The target is a truncated ORF1 protein from circovirus: MPSKKSGRSGPQPHKRWVFTLNNPSEDERKKIRELPISLFDYFIVGEEGNEEGRTPHLQGFANFVKKQTFNKVKWYFGARCHIEKAKGTDQQNKEYCSKEGNLLIECGAPYYSFRV

The starting binder is a nanobody (VHH): QVQLQESGGGLVQAGGSLRLSCAASGGTFSRYDMAWFRQAPGKAREFAAGINADGDYTDYEDSVKGRFTISRDNAKNTMYLQMNSLKPEDTAVYYCAASEHRFPFMLTSEDFYQYWGKGTQVTVSS

Predicted starting complex, target first:
Amino acid sequence: MPSKKSGRSGPQPHKRWVFTLNNPSEDERKKIRELPISLFDYFIVGEEGNEEGRTPHLQGFANFVKKQTFNKVKWYFGARCHIEKAKGTDQQNKEYCSKEGNLLIECGAPYYSFRV
Amino acid sequence: QVQLQESGGGLVQAGGSLRLSCAASGGTFSRYDMAWFRQAPGKAREFAAGINADGDYTDYEDSVKGRFTISRDNAKNTMYLQMNSLKPEDTAVYYCAASEHRFPFMLTSEDFYQYWGKGTQVTVSS
């Protein structure tokens, strides 16, 4: 039977993921901030859009120690997160997620190459 | 509060070309990642092409790669979609979309975008 969750194909687990979360609640921010750091080789989440006239949001990148399925990543980050398989290097994602200088969390170290 | 208006749609024979435009007003255009989505009758809206705020990163749905070219002119607050070698399968309403989040690795996700145009019809006859 087709999946009910998103219509996204591919039960294949992947190591590296990006996400956004619009209008995060304090509970949603706490859930992400309190994830075990041992899950990640690298994890960074920026907080953006808190100025007047903008949409508050989280913007994140995760390089998990172990490959994760889409459903597992949703479970970790929260059902309202919009997630995708990552593109770009860990360093490029760090630059995008930290561009406004306000981090919810950062742990581990970004990989220097695509040979992960 | 950016407002987006598409233009350039119409009827064209298979193998032909069209150029869509998306004009933006009411915001700082150069701050937005932008995309074109399309919706054929009876189908879900799907990503076609996207471009980051600076214009130096693009992404394309596989079915349009090599035939469609997205571009932007930040001085004119306008994004374009050049569509070549059109096929009947390209028939759809085309929507422009903008995101204030500036994260081009999310360009393909419909939920990434906060602002949407009303759409322009493209019809490709065989």

The site spans target strands carrying Val18, Thr20, Asn22, His57, Gln59, His82 and Glu84, helical residues including Asn93, Tyr96 and Lys99, and loops around Thr55 and Lys87. The nanobody meets it mainly through its CDR3 loop, while Asp59 in CDR2 forms a salt bridge with target Lys87. Residues are numbered sequentially along each chain, without an antibody numbering scheme. All structures and binding effects here are computer predictions, not measurements.

## Design 1: F103K

What happens when lysine replaces Phe103 in the binder's CDR3?

Result: F103K is a far poorer predicted binder, so the starting design remains the current lead. Phe103 rests against target Val18, Gln59 and Tyr96, whereas the lysine variant cannot be placed reliably. A flexible, charged side chain probably suits this largely nonpolar patch poorly.

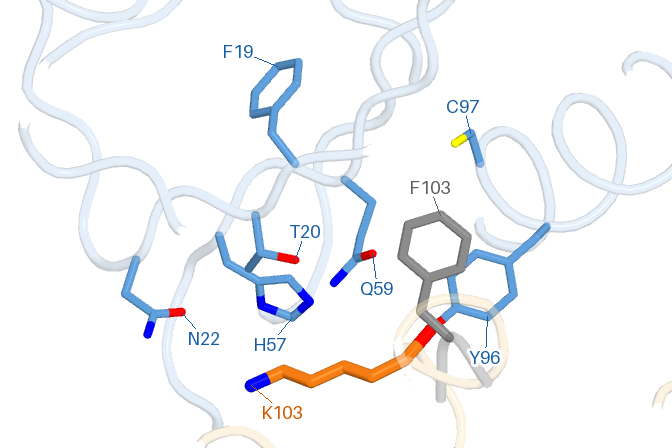
F103K near target Gln59, Tyr96 and Cys97, with the old side chain in gray, the new one in orange and target residues in blue. Here and below, any dashes link polar atoms that lie close in one sampled model; the text counts only contacts that most of the models share.

## Design 2: F105M

Can methionine stand in for another CDR3 ring, Phe105?

Result: The design scores far below the current lead. Phe105 lies between the target's Lys87–Gly88 loop and helical Gln92, Asn93 and Tyr96. Methionine yields no dependable complex, suggesting that hydrophobicity alone cannot replace the flat ring.

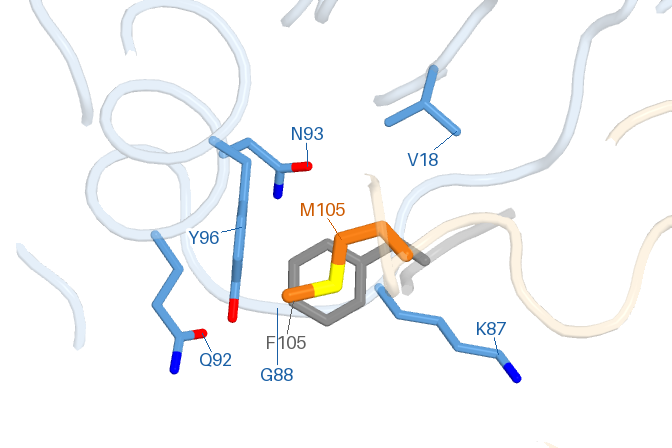
F105M beside target Lys87, Gly88, Asn93 and Tyr96.

## Design 3: F105S

How does a small, polar serine fare at binder position 105?

Result: F105S is predicted to be deleterious. It removes the ring that bridges target Lys87 and Tyr96, and the binding geometry becomes uncertain. Lost packing is a likely cause, though it does not explain why serine costs less than methionine.

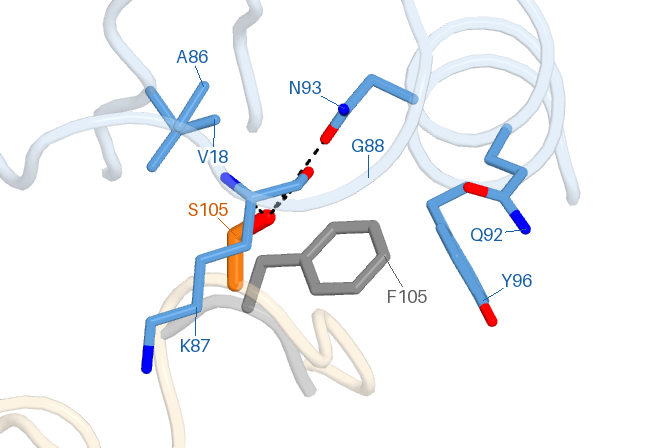
F105S with target Ala86, Lys87, Asn93 and Tyr96.

## Design 4: F105Y

What if the binder's Phe105 acquires a hydroxyl group?

Result: F105Y is a better predicted binder and becomes the current lead. Tyrosine keeps the ring's packing against target Lys87, Gly88, Asn93 and Tyr96, although the Gln92 contact drops out here. Its hydroxyl may suit these partly polar surroundings, but no new hydrogen bond appears to account for the gain.

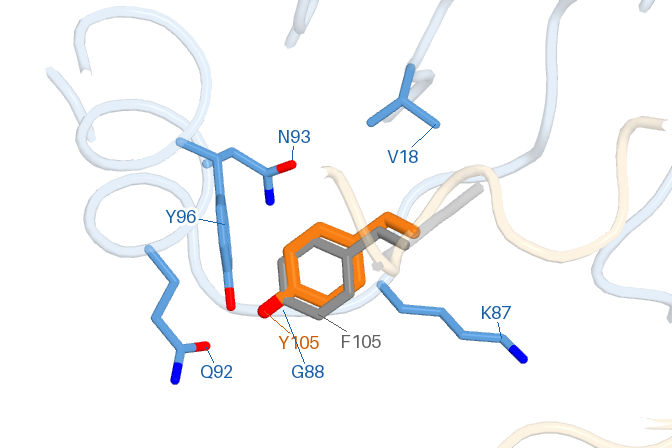
F105Y among target Lys87, Gly88, Gln92, Asn93 and Tyr96.

## Design 5: Y105Q

Can glutamine take the place of the binder's new Tyr105?

Result: The edit brings a large predicted loss. Tyrosine's fit against target Lys87, Gly88, Asn93 and Tyr96 gives way to an uncertain arrangement. Glutamine has a polar tip too, but presumably lacks the broad surface needed here.

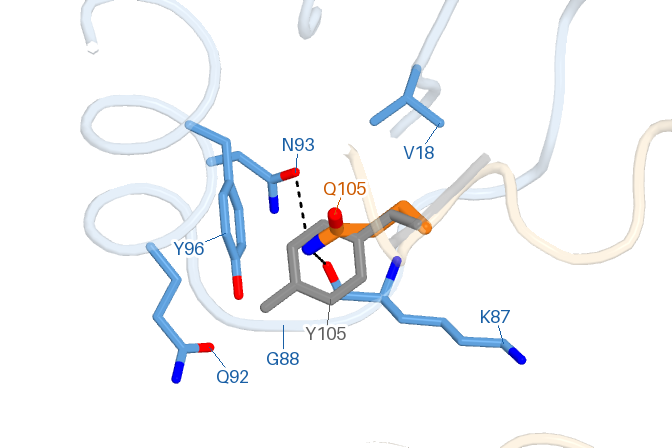
Y105Q near target Lys87, Asn93 and Tyr96.

## Design 6: Y105H

What does a different aromatic residue, histidine, do at binder position 105?

Result: Y105H scores far below the current lead. No trustworthy complex emerges. The smaller, more polar ring may fail to span the space from target Lys87 to Tyr96 as tyrosine does, so aromaticity alone seems insufficient.

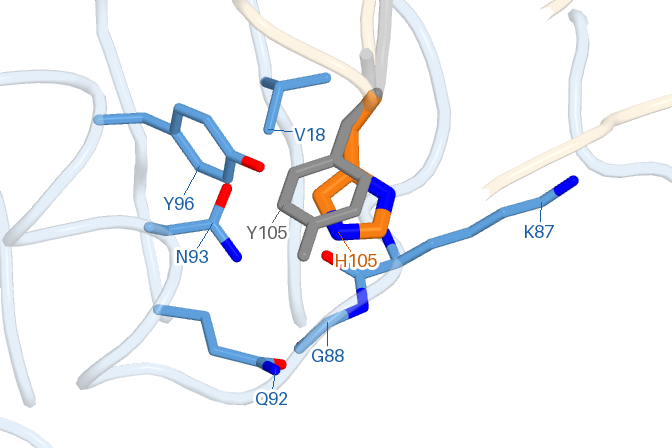
Y105H laid onto the earlier design's pose, near target Lys87, Asn93 and Tyr96.

## Design 7: M106T

How does threonine compare with Met106, the next residue in CDR3?

Result: M106T is predicted to be strongly deleterious. Methionine stretches across target strand residues Val18, Phe19, Thr20, His82 and Glu84, while the threonine variant has no reliable placement. A short, branched side chain probably cannot cover that surface.

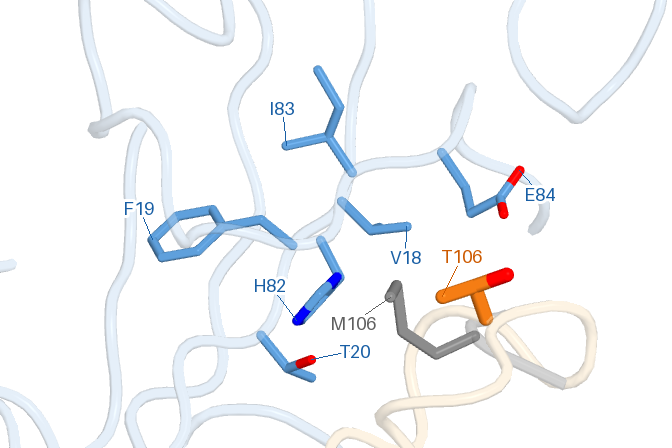
M106T laid onto the earlier design's pose, with target Val18, Thr20, His82 and Glu84.

## Design 8: E100I

What follows when CDR3's acidic Glu100 becomes isoleucine?

Result: This design is a much poorer predicted binder. Glu100 only grazes target Arg54 in the current lead, so its contacts do little to explain why the variant cannot be positioned reliably. Its charge may complement that arginine, or isoleucine may disturb the shape of CDR3.

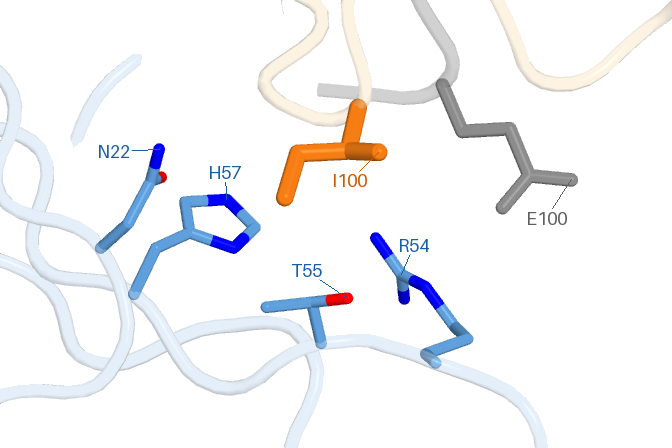
E100I beside target Arg54, Thr55 and His57.

## Design 9: F103A and D111E

What is the effect of shortening Phe103 to alanine while lengthening Asp111 to glutamate, both in CDR3?

Result: Together they produce a large predicted loss. In the current lead, Phe103 contacts target Val18, Gln59, Tyr96 and Cys97, and binder Asp111 hydrogen-bonds to target His82. The variant's geometry is unresolved. Losing the ring is a plausible cause, but the two effects cannot be separated.

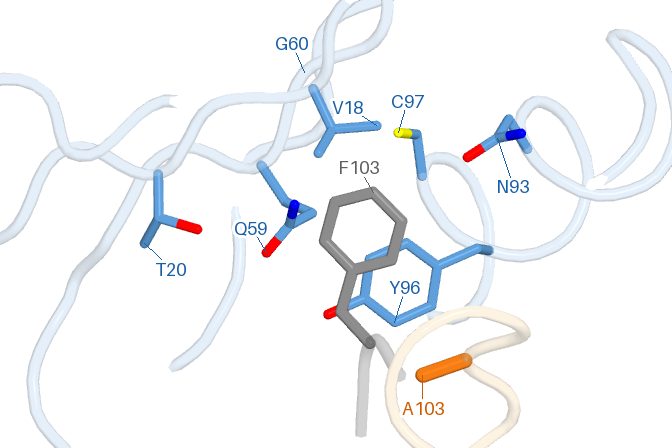
F103A near target Val18, Gln59, Tyr96 and Cys97.

## Design 10: Y105I

Does a branched hydrocarbon, isoleucine, suit binder position 105?

Result: Y105I falls far below the current lead. It removes the ring lying against target Lys87, Gly88, Asn93 and Tyr96, and leaves no convincing bound arrangement. Taken together, the substitutions here suggest a preference for a six-membered aromatic ring.

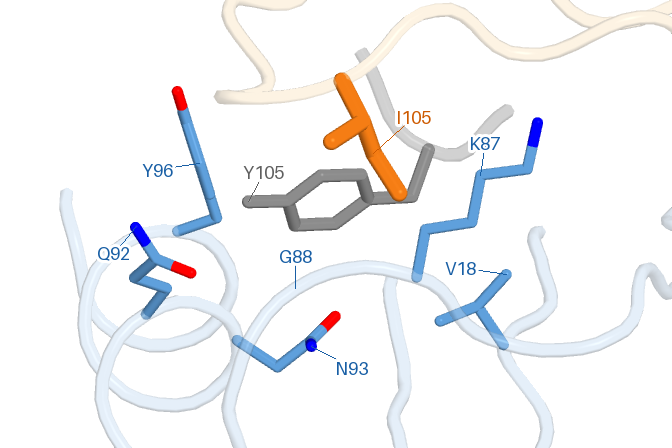
Y105I laid onto the earlier design's pose, beside target Lys87, Asn93 and Tyr96.

## Design 11: H101Y

What happens when His101 in CDR3 becomes tyrosine?

Result: H101Y brings a large predicted gain and joins F105Y in the current lead. Like histidine, tyrosine hydrogen-bonds to target Asn22, rests against His57 and bonds through its backbone to Lys99. It also packs against Asn22, and binder Glu100 gains a salt bridge with target Arg54. The larger ring probably fills the site more fully while preserving the polar contacts.

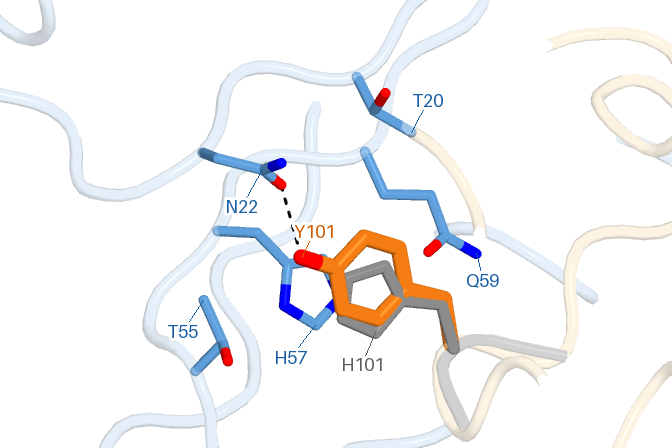
H101Y among target Thr20, Asn22, Thr55 and His57.

## Design 12: R102H and F112Y

How do histidine at 102 and tyrosine at 112 fare together in CDR3?

Result: The pair is predicted to be highly deleterious. Binder Arg102 leans on target Lys99 and hydrogen-bonds to it through the backbone, while binder Phe112 only brushes target Thr20. With two edits and no dependable model of the new complex, neither can be singled out.

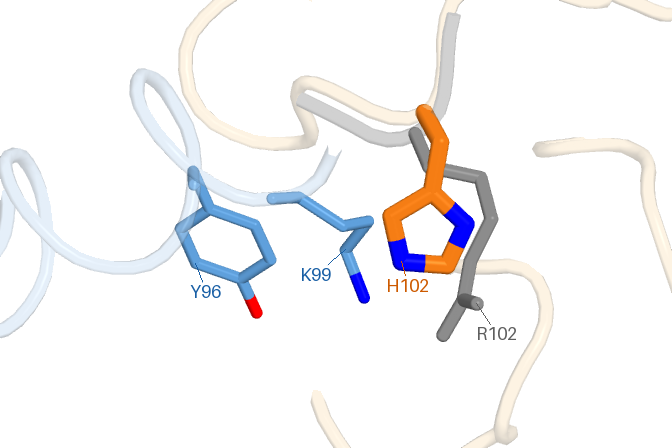
R102H next to target Tyr96 and Lys99.

## Design 13: R102P

What does proline do in place of the binder's Arg102?

Result: R102P is a far poorer predicted binder. Its placement on the target is uncertain. Proline lacks a backbone NH and restricts loop geometry, so it may disrupt the backbone hydrogen bond to target Lys99 as well as removing arginine's packing there.

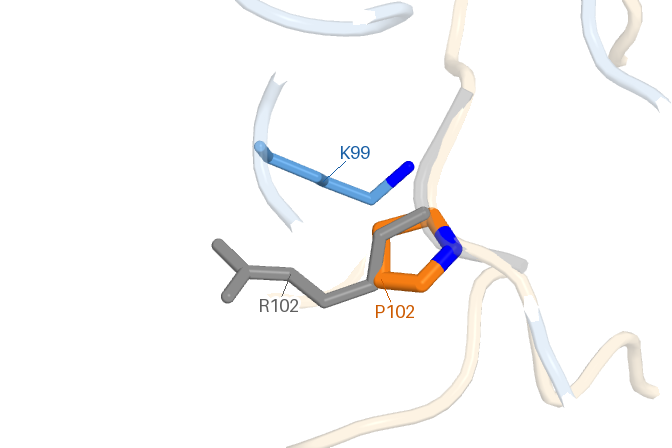
R102P beside target Lys99.

## Design 14: S109N and D111G

What comes of changing Ser109 to asparagine and Asp111 to glycine, further along CDR3?

Result: The design scores above the current lead, and both edits are carried forward. Binder Ser109 hardly reaches target His82 and Glu84, whereas Asn109 packs against Glu84 and hydrogen-bonds to it. Gly111 gives up the aspartate's hydrogen bond to His82.

Elsewhere, binder Gln1 gains a hydrogen bond to the backbone of target Gly53, and binder Glu100 trades its salt bridge with target Arg54 for hydrogen bonds to Thr55. Asparagine's longer reach may help, as may glycine's flexibility, but neither edit is tested alone.

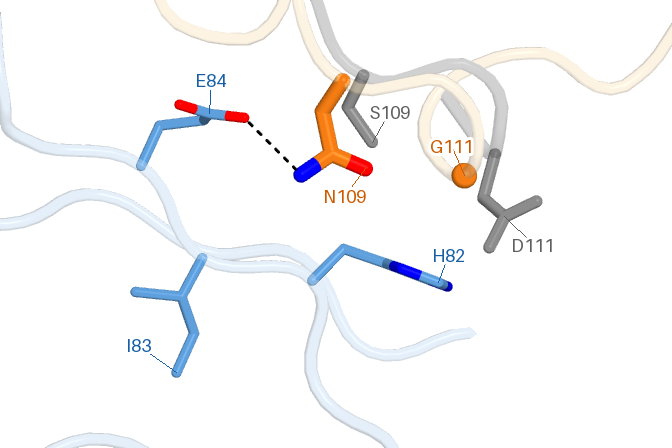
S109N and D111G with target His82, Ile83 and Glu84.

## Design 15: M106L

Can leucine, a hydrophobic residue of similar size, replace the binder's Met106?

Result: The predicted loss is large. Leucine still contacts target Val18, Phe19, Thr20 and Glu84 but misses His82. Binder Tyr101 also loses packing against target Thr20 and Thr55, and binder Glu100 loses a hydrogen bond to Thr55. New polar contacts with target Arg54, His82 and Asn22 do not compensate. As with threonine, the likely lesson is that this surface favors a long, unbranched chain.

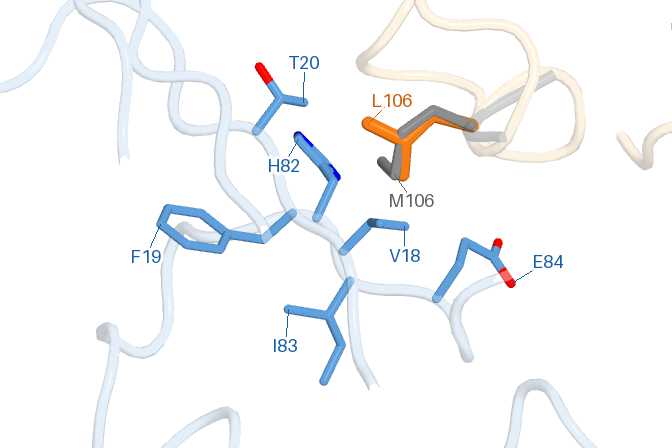
M106L against target Val18, Phe19, Thr20, His82 and Glu84.

## Design 16: Y57P

How does the binder respond to proline in place of its CDR2 residue Tyr57?

Result: Y57P scores far below the current lead. The tyrosine only skims target Lys87, and proline makes no lasting target contact. Elsewhere, binder Gln1 and Glu100 lose hydrogen bonds and Tyr101 loses packing against target Asn22, although binder Tyr105 and Glu100 gain other contacts. The direct contact explains little, so proline may act by reshaping CDR2.

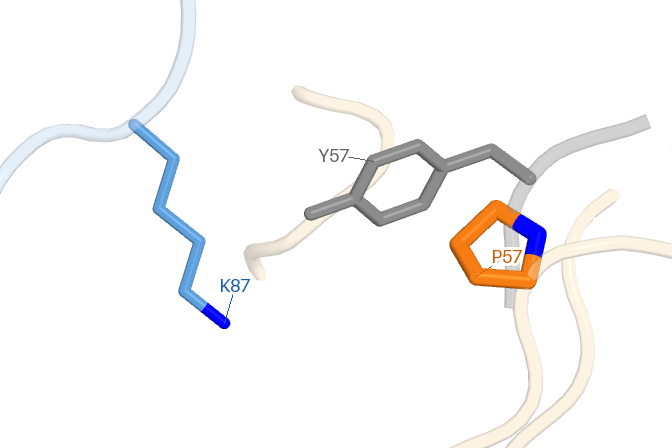
Y57P near target Lys87.

## Design 17: F103W

What does a larger ring, tryptophan, do at binder position 103?

Result: F103W is predicted to be strongly deleterious. Phenylalanine nestles among target Val18, Gln59, Tyr96 and Cys97, but the tryptophan variant finds no reliable fit. Alongside the lysine result, this suggests that the pocket selects for both size and nonpolar character.

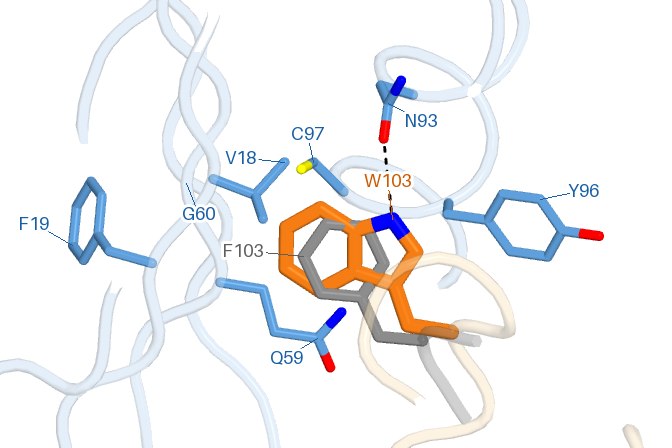
F103W among target Val18, Gln59, Tyr96 and Cys97.

## Design 18: P104R and G111P

What if CDR3 exchanges Pro104 for arginine and Gly111 for proline?

Result: This is a much poorer predicted binder, and the current lead stands. Binder Pro104 sits against target Tyr96, while Gly111 makes only glancing contact with target Asn22 and His82. The variant cannot be modelled on the target with confidence. Both edits alter backbone freedom, so either could distort the loop.

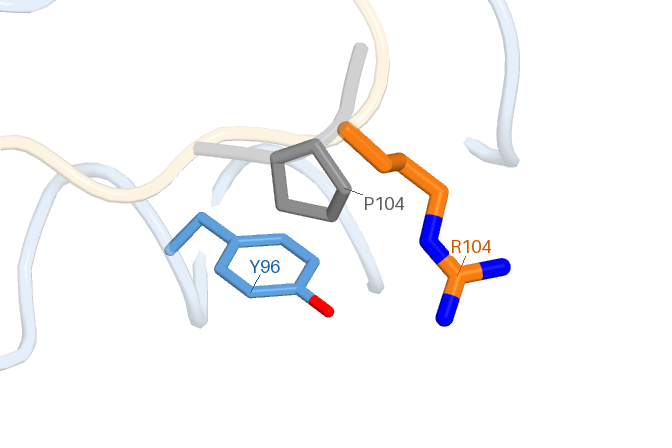
P104R laid onto the earlier design's pose, beside target Tyr96.

## The final design and what the target favors

Design 14 is the best overall, carrying H101Y, F105Y, S109N and D111G. It is a far better predicted binder than the starting nanobody, and its interface is modelled with confidence.

Its sequence is: QVQLQESGGGLVQAGGSLRLSCAASGGTFSRYDMAWFRQAPGKAREFAAGINADGDYTDYEDSVKGRFTISRDNAKNTMYLQMNSLKPEDTAVYYCAASEYRFPYMLTNEGFYQYWGKGTQVTVSS

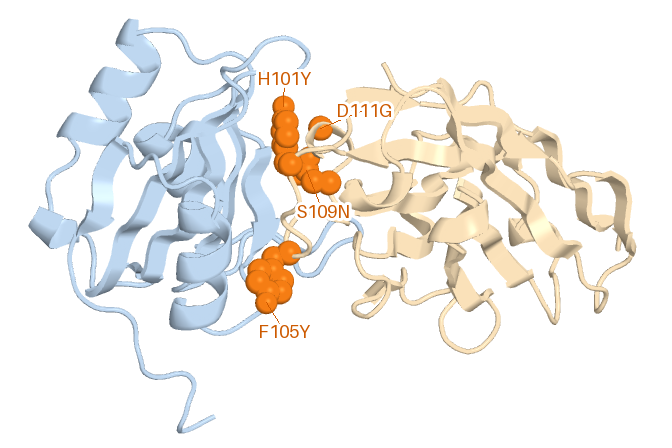
The final complex, with the target in pale blue, the binder in pale orange and side chains that differ from the start as orange spheres.

The predictions favor an interface carried by binder positions 100 to 106, built around aromatic rings of particular sizes. Tyrosine is preferred at 101, covering target Thr20, Asn22, Thr55 and His57 and hydrogen-bonding to Asn22. Phenylalanine suits 103, against target Val18, Gln59, Tyr96 and Cys97. At 105, between the target's Lys87 loop and Tyr96 helix, tyrosine leads and phenylalanine follows. Position 106 favors methionine's flexible reach across the strands to target His82.

Around this core, the predictions support keeping binder Glu100 near target Arg54 and Thr55, and Arg102 with its backbone bond to target Lys99. Binder Asn109, bonded to target Glu84, is favored in combination with Gly111. The final model also retains binder Pro104 against target Tyr96 and binder Asp59 paired with target Lys87, though neither is tested alone.

The predictions argue against lysine or tryptophan at binder position 103, histidine or nonaromatic residues at 105, branched replacements at 100 or 106, and proline at 57 or 102. Even a conservative swap, or an edit to a residue with little target contact, can carry a large predicted cost.